# Mutating a minibinder against a Streptomyces glycosyltransferase subfamily 4-like N-terminal domain-containing protein

Target sequence: MHISFLIHNAYGIGGTIRTTYNLARTLGEQHDVEIVSVFRHRDQPIFDPGPQVRLSHLVDLRKSSPSYDGGDPDHSRPAQVFPVTEGRYKQYSALTDRRIADHLRSLEADIVVGTRPGLNVHIAREARRGPVRVGQEHLTLSTHSKGLKRALRAVYPGWTR

Starting binder: DDDRALELLAAMLRGGFDFPLVVFDVGRVSAEEIARAISEALGSPVEVKRDRDGRFVGILADVSEGYRLLFIPDRETRLLFIYRVDPNFRLD

The two are predicted to dock like this:
Amino acid sequence: MHISFLIHNAYGIGGTIRTTYNLARTLGEQHDVEIVSVFRHRDQPIFDPGPQVRLSHLVDLRKSSPSYDGGDPDHSRPAQVFPVTEGRYKQYSALTDRRIADHLRSLEADIVVGTRPGLNVHIAREARRGPVRVGQEHLTLSTHSKGLKRALRAVYPGWTR
Amino acid sequence: DDDRALELLAAMLRGGFDFPLVVFDVGRVSAEEIARAISEALGSPVEVKRDRDGRFVGILADVSEGYRLLFIPDRETRLLFIYRVDPNFRLD
């Protein structure tokens, strides 16, 4: 299978980053696996995805890079798709909205995996119909209700169809 | 399409799946097929809960000493909800 992970910043440190790398490395032994990082702030990732996992980025924030995106006018404009209620909202922009959408609309993977709520919103809106859509959510059993199901149905329009 | 969701779930469980919730598009896969795929991937039986009418409600699996996984397939959304629960959690 072709499996594509969409992650906030694969070049950093964090539990979600480490867990994603460990899973991708294991899957990469038998599948075509890529990690697509929304942001890149350094040349080398801290974690090692192994030789069989491809790593790429959408927005380059390395100040010394010839492809530095921090000067793009859209980088200074607020996100319109990435949800304002998402904890990372302030790091997202019109630039990330555009680049995430362009990536997802061209993606021909078997499976697309979102790793946080805002990226799951992008996947629901912008991923092709062919991929199986998987989303990581930070929910507890205590929040499982008819109200939660209605909210997820509204946030993930067409996810299952 | 539906087999790909089960193949990923099985691979994640074998690979040490350990984040709190994942929402899967399981399409039309039955709750019984999901329970069998989880049991096969873990190499152990799973607990299955049904309501008073015998309708499938949830699947409980032991994955680590620190927690269990509760799988709730939802027919209306066609999503599989996966929750981490305490190691002492019981179905009913």
């Amino acid at each position: 299978m072709h499996i594509s992970f969409l992650i906030h910043n694969a070049y950093g440190i964090g539990g979600t980053i480490r867990t994603t790398y460990n899973l991708a490395r294991t899957l990469g032994e038998q599948h075509d696996v890529e990690i697509v990082s929304v942001f890149r702030h350094r040349d080398q990732p801290i974690f090692d995805p192994g030789p069989q996992v491809r790593l790429s980025h959408l927005v380059d924030l390395r100040k010394s890079s010839p492809s530095y995106d921090g000067g793009d006018p859209d980088h200074s404009r607020p996100a319109q798709v990435f949800p304002v209620t998402e904890g990372r909202y302030k790091q997202y922009s019109a630039l990330t909205d555009r680049r995430i959408a362009d990536h997802l609309r061209s993606l021909e993977a078997d499976i697309v995996v979102g790793t946080r709520p805002g990226l799951n919103v992008h996947i629901a809106r912008e991923a092709r119909r062919g991929p199986v859509r998987v989303g990581q959510e930070h929910l507890t059993l205590s929040t499982h209700s008819k109200g939660l199901k209605r909210a997820l149905r509204a946030v993930y329009p067409g996810w299952t169809r | 399409d539906d087999d790909r969701a089960l193949e990923l779930l099985a691979a994640m469980l074998r690979g040490g799946f350990d984040f709190p919730l994942v929402v899967f598009d399981v399409g039309r896969v039955s709750a019984e097929e999901i329970a069998r795929a989880i049991s096969e991937a873990l190499g152990s039986p799973v607990e299955v809960k049904r309501d008073r009418d015998g309708r499938f409600v949830g699947i409980l699996a032991d994955v680590s000493e620190g927690y269990r996984l509760l799988f709730i397939p939802d027919r209306e959304t066609r999503l599989l909800f996966i929750y981490r629960v305490d190691p002492n959690f019981r179905l009913d």

All structures and outcomes here were computed, and none was checked by experiment.

## Leu8Glu, Val23Lys, Glu76Leu

Glutamate in place of the binder's Leu8, lysine in place of Val23 and leucine in place of Glu76 were computed to be strongly negative for binding. The starting design remained the reference, meaning the best design so far.

Helix residue Leu8 had rested against target Ile111, Val23 had paired backbones with target Gly135, and Glu76 had formed a salt bridge with target Arg153. The variant could not be placed reliably, perhaps partly because charge had entered a hydrophobic contact.

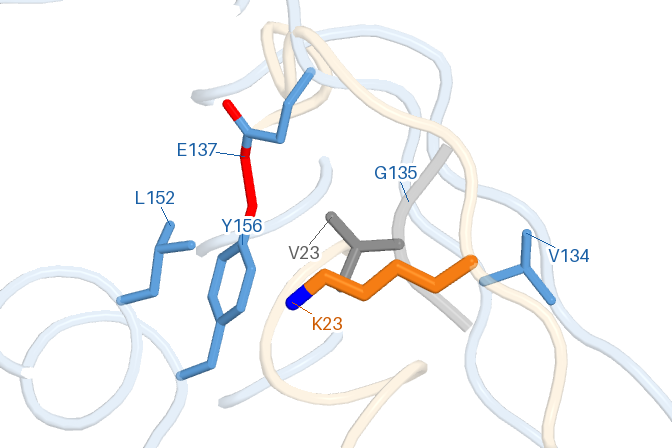
Lysine in place of Val23 near target Gly135 and Tyr156, overlaid on the earlier pose, with the old side chain gray, the new one orange and target residues blue. These views use one predicted model apiece and draw its polar contacts as dashes; the text goes by what most predictions agree on, which may be fewer bonds.

## Asp1Glu

With glutamate in place of Asp1, the interface was predicted to become neither stronger nor weaker, so the reference stayed. Both acids only grazed target Val132 from the binder's terminus, where extra length probably mattered little.

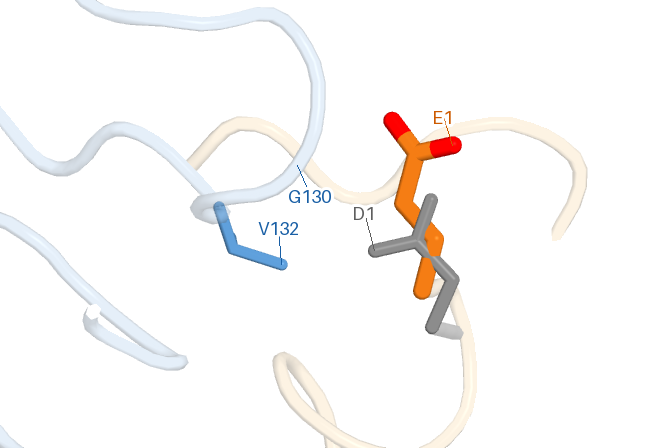
Glutamate in place of Asp1 near target Gly130 and Val132.

## Pro20Tyr, Leu21Ile, Tyr83Trp

The variant with tyrosine in place of Pro20, isoleucine in place of Leu21 and tryptophan in place of Tyr83 was a far weaker predicted binder and was dropped.

Pro20 had brushed target His138, Leu21 had paired backbones with target Glu137, and Tyr83 had hydrogen-bonded to target His144. No dependable arrangement emerged to show which mutation mattered.

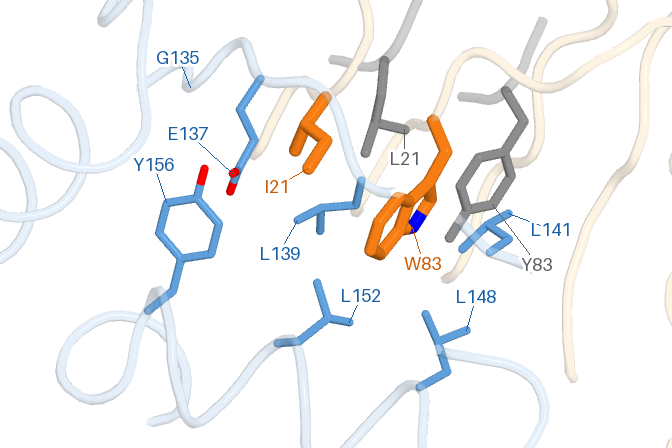
Tryptophan in place of Tyr83 and isoleucine in place of Leu21 near target Glu137, Leu139 and Leu141.

## Phe24His, Ile72Gln, Glu76Asp

Histidine in place of Phe24, glutamine in place of Ile72 and aspartate in place of Glu76 came out far below the reference for computed binding and were discarded.

Strand residues Phe24 and Ile72 had lain against target Val134 and His144, respectively. The new complex was uncertain, but making both polar may have cost hydrophobic contact, and the shorter acid may not have reached target Arg153.

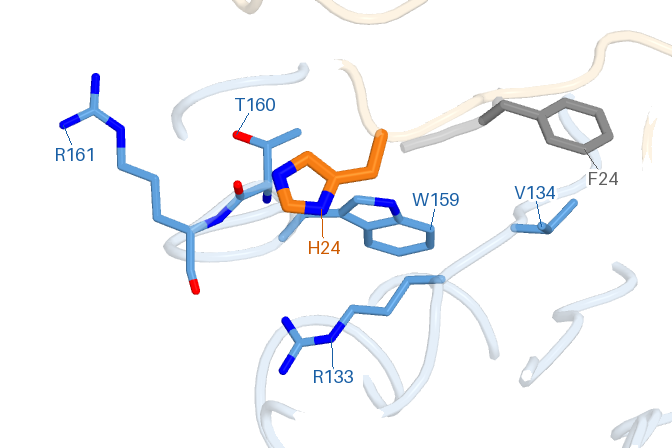
Histidine in place of Phe24 near target Arg133 and Val134, overlaid on the earlier pose.

## Asp18Asn, Phe24Tyr, Thr77Leu

With asparagine in place of Asp18, tyrosine in place of Phe24 and leucine in place of Thr77, the modelled interface became weaker, and the reference held.

Loop residues Asp18 and Thr77 had hardly met the target, so a new hydroxyl near target Val134 was one suspect. Without a trustworthy pose, that remained a guess.

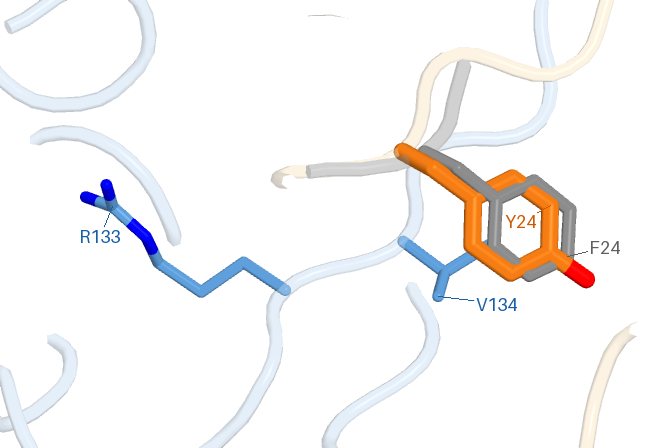
Tyrosine in place of Phe24 near target Arg133 and Val134.

## Leu21Tyr, Val23Arg, Arg78Leu

Tyrosine in place of Leu21, arginine in place of Val23 and leucine in place of Arg78 made a much weaker predicted binder, which was set aside.

Leu21 and Val23 had paired with the target's strand at Glu137 and Gly135, while Arg78 had leaned on target Thr160. The binder found no convincing position, possibly because larger side chains crowded that pairing.

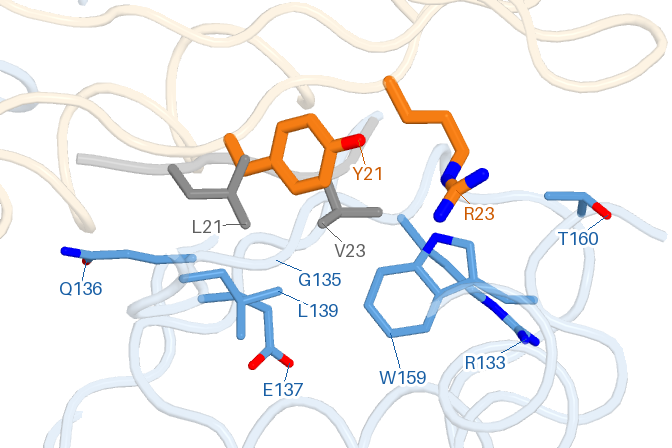
Tyrosine in place of Leu21 and arginine in place of Val23 near target Gly135 and Glu137, overlaid on the earlier pose.

## Val23Ala, Glu76Gln, Tyr83Phe

Computed against the reference, alanine in place of Val23, glutamine in place of Glu76 and phenylalanine in place of Tyr83 were very unfavorable for binding and were not kept.

The pose was unresolved. Alanine favors strands less than valine, glutamine cannot form a salt bridge with target Arg153, and phenylalanine lacks a hydroxyl to offer target His144, so any could have contributed.

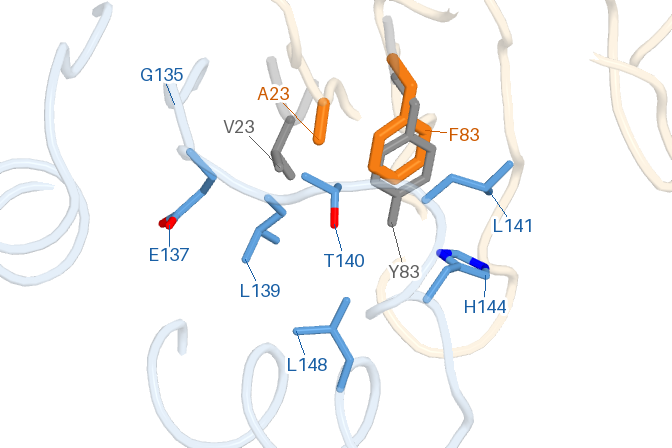
Phenylalanine in place of Tyr83 and alanine in place of Val23 near target His144 and Gly135, overlaid on the earlier pose.

## Met12Asp, Gly15Asp, Val26Asn

With aspartate in place of both Met12 and Gly15, and asparagine in place of Val26, the interface was expected to become far weaker. The reference stood.

On the helix, Met12 had touched target Leu23 and Gly15 had skimmed target Thr26; Val26 had no consistent partner. Placement became unreliable, plausibly because acids suited that largely nonpolar surface poorly.

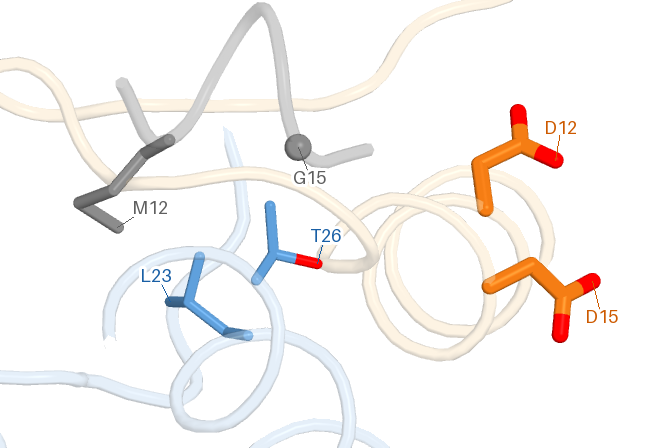
Aspartate in place of Met12 and Gly15 near target Leu23 and Thr26, overlaid on the earlier pose.

## Val23Ala, Glu76Tyr, Phe89Val

Alanine in place of Val23, tyrosine in place of Glu76 and valine in place of Phe89 gave a far poorer predicted binder, also discarded.

No credible pose resulted. Besides altering the pairing strand and removing the acid facing target Arg153, the variant lost the ring that had met target Leu141.

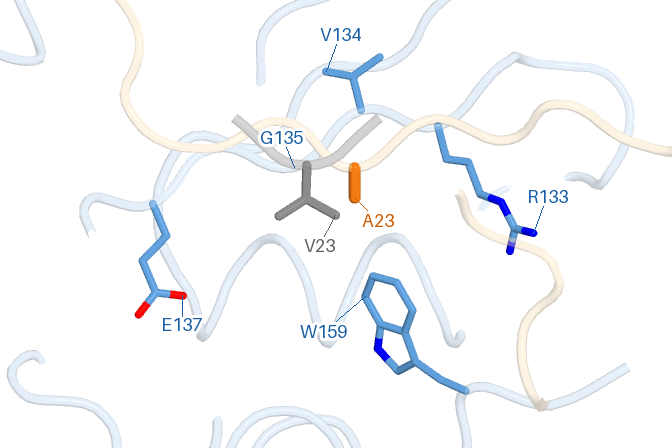
Alanine in place of Val23 near target Val134, Gly135 and Glu137.

## Leu8Phe

Phenylalanine in place of Leu8 was computed to be positive for binding and became the reference.

Where leucine had engaged target Ile111, the ring also reached Ile3, Val113 and Val134. It apparently filled a hydrophobic pocket more completely, and as the only mutation it could take the credit.

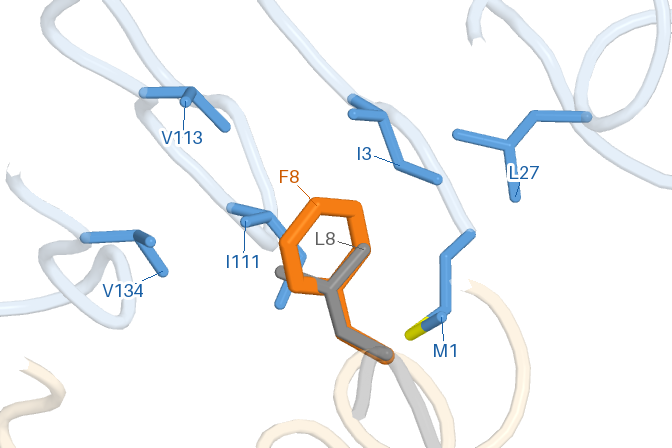
Phenylalanine in place of Leu8 among target Ile3, Ile111, Val113 and Val134.

## Arg4Tyr, Phe24Val, Ile72Val

With tyrosine in place of Arg4 and valine in place of both Phe24 and Ile72, the predicted interface weakened, leaving the reference unchanged.

Arg4 had formed a salt bridge with target Asp110 and hydrogen bonds to the backbone there and at Gly130. Tyrosine stayed against target Met1 and Asp110 but lost those bonds, a likely cost. Val24 still met target Val134, whereas Val72 nearly lost target His144.

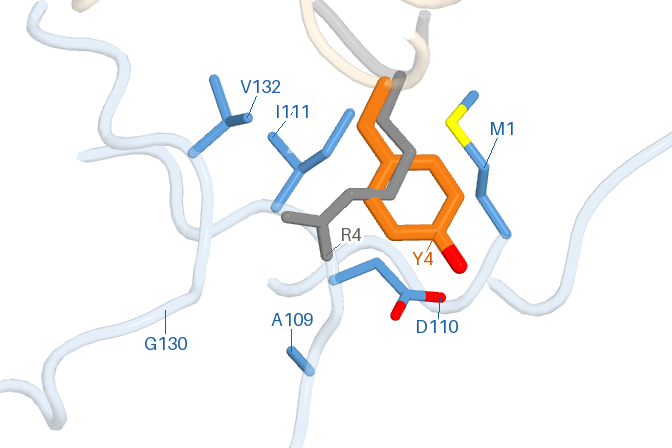
Tyrosine in place of Arg4 near target Met1, Asp110 and Gly130.

## Asp18Tyr, Phe19Tyr, Leu21Ile

The variant with tyrosine in place of both Asp18 and Phe19, and isoleucine in place of Leu21, was a stronger predicted binder and became the reference.

Tyr19 hydrogen-bonded to the backbone of target Thr19, which phenylalanine's side chain cannot do, and met target Leu23. Binder Phe17 settled against target Asn22, Leu23 and Thr26. These gains may have outweighed Tyr18 losing aspartate's hydrogen bond to target Thr19 and Ile21 loosening from target Glu137.

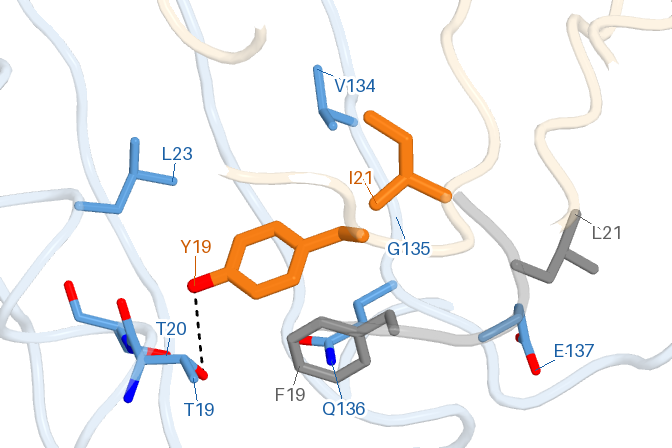
Tyrosine in place of Phe19 and isoleucine in place of Leu21 near target Thr19, Leu23 and Glu137.

## Phe24Ile, Asp25Glu, Leu79Gln

Isoleucine in place of Phe24, glutamate in place of Asp25 and glutamine in place of Leu79 improved computed binding and were carried forward.

The binder shifted. Positions 24 and 25 had only grazed the target in the reference; now Ile24 met target Val134 and Glu25 paired backbones with target Arg133. Leu79 had rested on target Trp159, whereas Gln79 hydrogen-bonded to the backbone of target Val155 and lay against Tyr156. Tighter strand pairing may have offset lost contacts with target Leu141, His144 and Lys149.

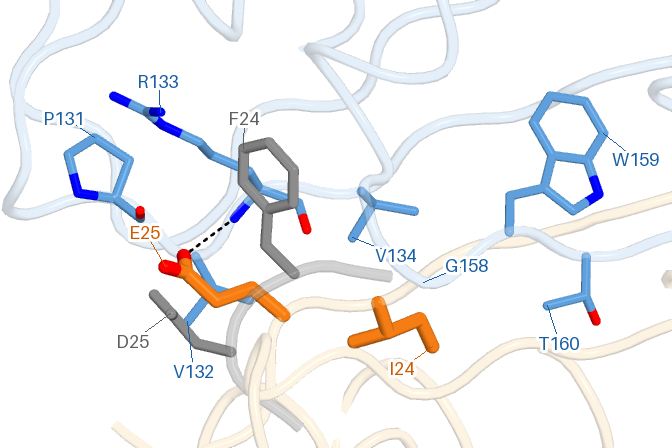
Glutamate in place of Asp25 and isoleucine in place of Phe24 near target Arg133, Val134 and Trp159.

## Glu7Arg, Tyr19Phe, Glu25Gln

With arginine in place of Glu7, phenylalanine in place of Tyr19 and glutamine in place of Glu25, the modelled interface became weaker, so the reference stayed.

Arg7 kept target Met1 but lost His31. Phe19 retained its neighbors without the bond to target Thr19, and Gln25 kept the backbone pairing but lost a further hydrogen bond to target Arg133. These losses probably added up, though none was isolated.

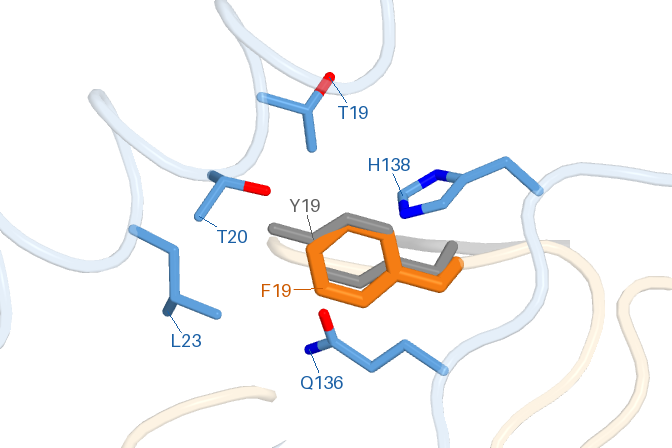
Phenylalanine in place of Tyr19 near target Thr19, Leu23 and Gln136.

## Gly15His, Tyr18Asp, Ile21Leu

Histidine in place of Gly15, aspartate in place of Tyr18 and leucine in place of Ile21 gave an about equally effective predicted binder, which was not adopted.

Unlike glycine, His15 reached target Asn22, Leu23 and Thr26, hydrogen-bonding to the last. Binder Phe17 lost that same patch, suggesting an even trade. Asp18 picked up target Thr19, and Leu21 matched isoleucine's contacts.

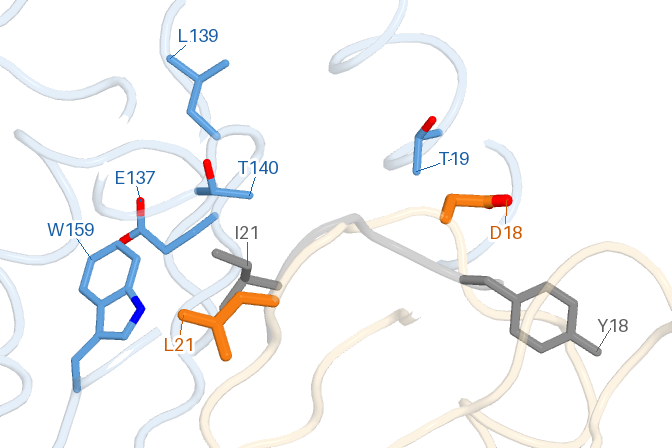
Leucine in place of Ile21 and aspartate in place of Tyr18 near target Thr19, Glu137 and Trp159.

## Glu7Arg, Phe8Leu, Ile24Val

Arginine in place of Glu7, leucine in place of Phe8 and valine in place of Ile24 were computed to be strongly negative for binding and were dropped.

Arg7 again lost target His31, and Val24 still touched target Val134. Leu8 kept only Ile111 of the target pocket, the likeliest cause given the earlier single mutation. The binder also shifted, breaking Gln79's bond to target Val155.

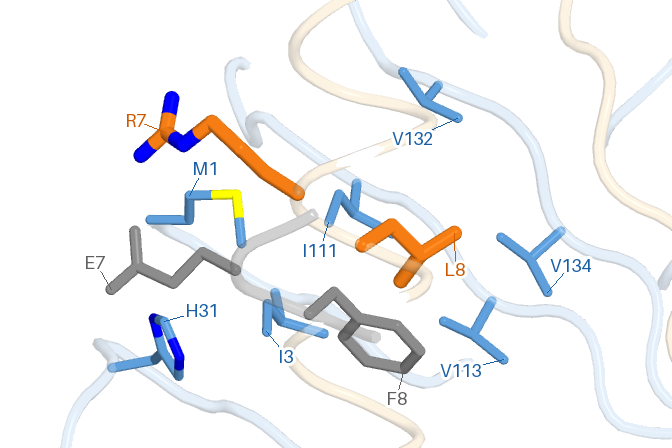
Leucine in place of Phe8 and arginine in place of Glu7 near target His31, Ile111 and Val113.

## What the target wants from a binder

The best design carried Phe8, Tyr18, Tyr19, Ile21, Ile24, Glu25 and Gln79. Its modelled interface was confident, and its predicted binding was far better than the start's.

Final binder: DDDRALEFLAAMLRGGFYYPIVVIEVGRVSAEEIARAISEALGSPVEVKRDRDGRFVGILADVSEGYRLLFIPDRETRQLFIYRVDPNFRLD

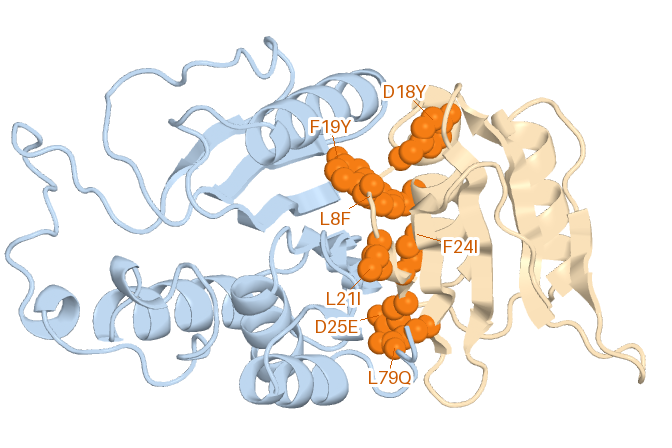
The final complex, with the target pale blue, the binder pale orange and mutated side chains as orange spheres.

The predictions favored a binder strand paired along target Arg133, Gly135 and Glu137, with isoleucine or leucine at binder position 21, valine at 23, isoleucine at 24 and glutamate at 25. On the helix, they favored Arg4 against target Asp110, Glu7 beside target His31 and, most clearly, Phe8 in the hydrophobic pocket around target Ile111.

Binder Tyr19 and Gln79 offered polar groups to exposed target backbone, Phe17 covered the patch around target Leu23, and the rings of Phe81 and Tyr83 met target Trp159.

The predictions argued against acids at binder positions 8 and 12, polar rings or valine at 24, and replacing Arg4 or Val23, although these warnings all came from combined mutations.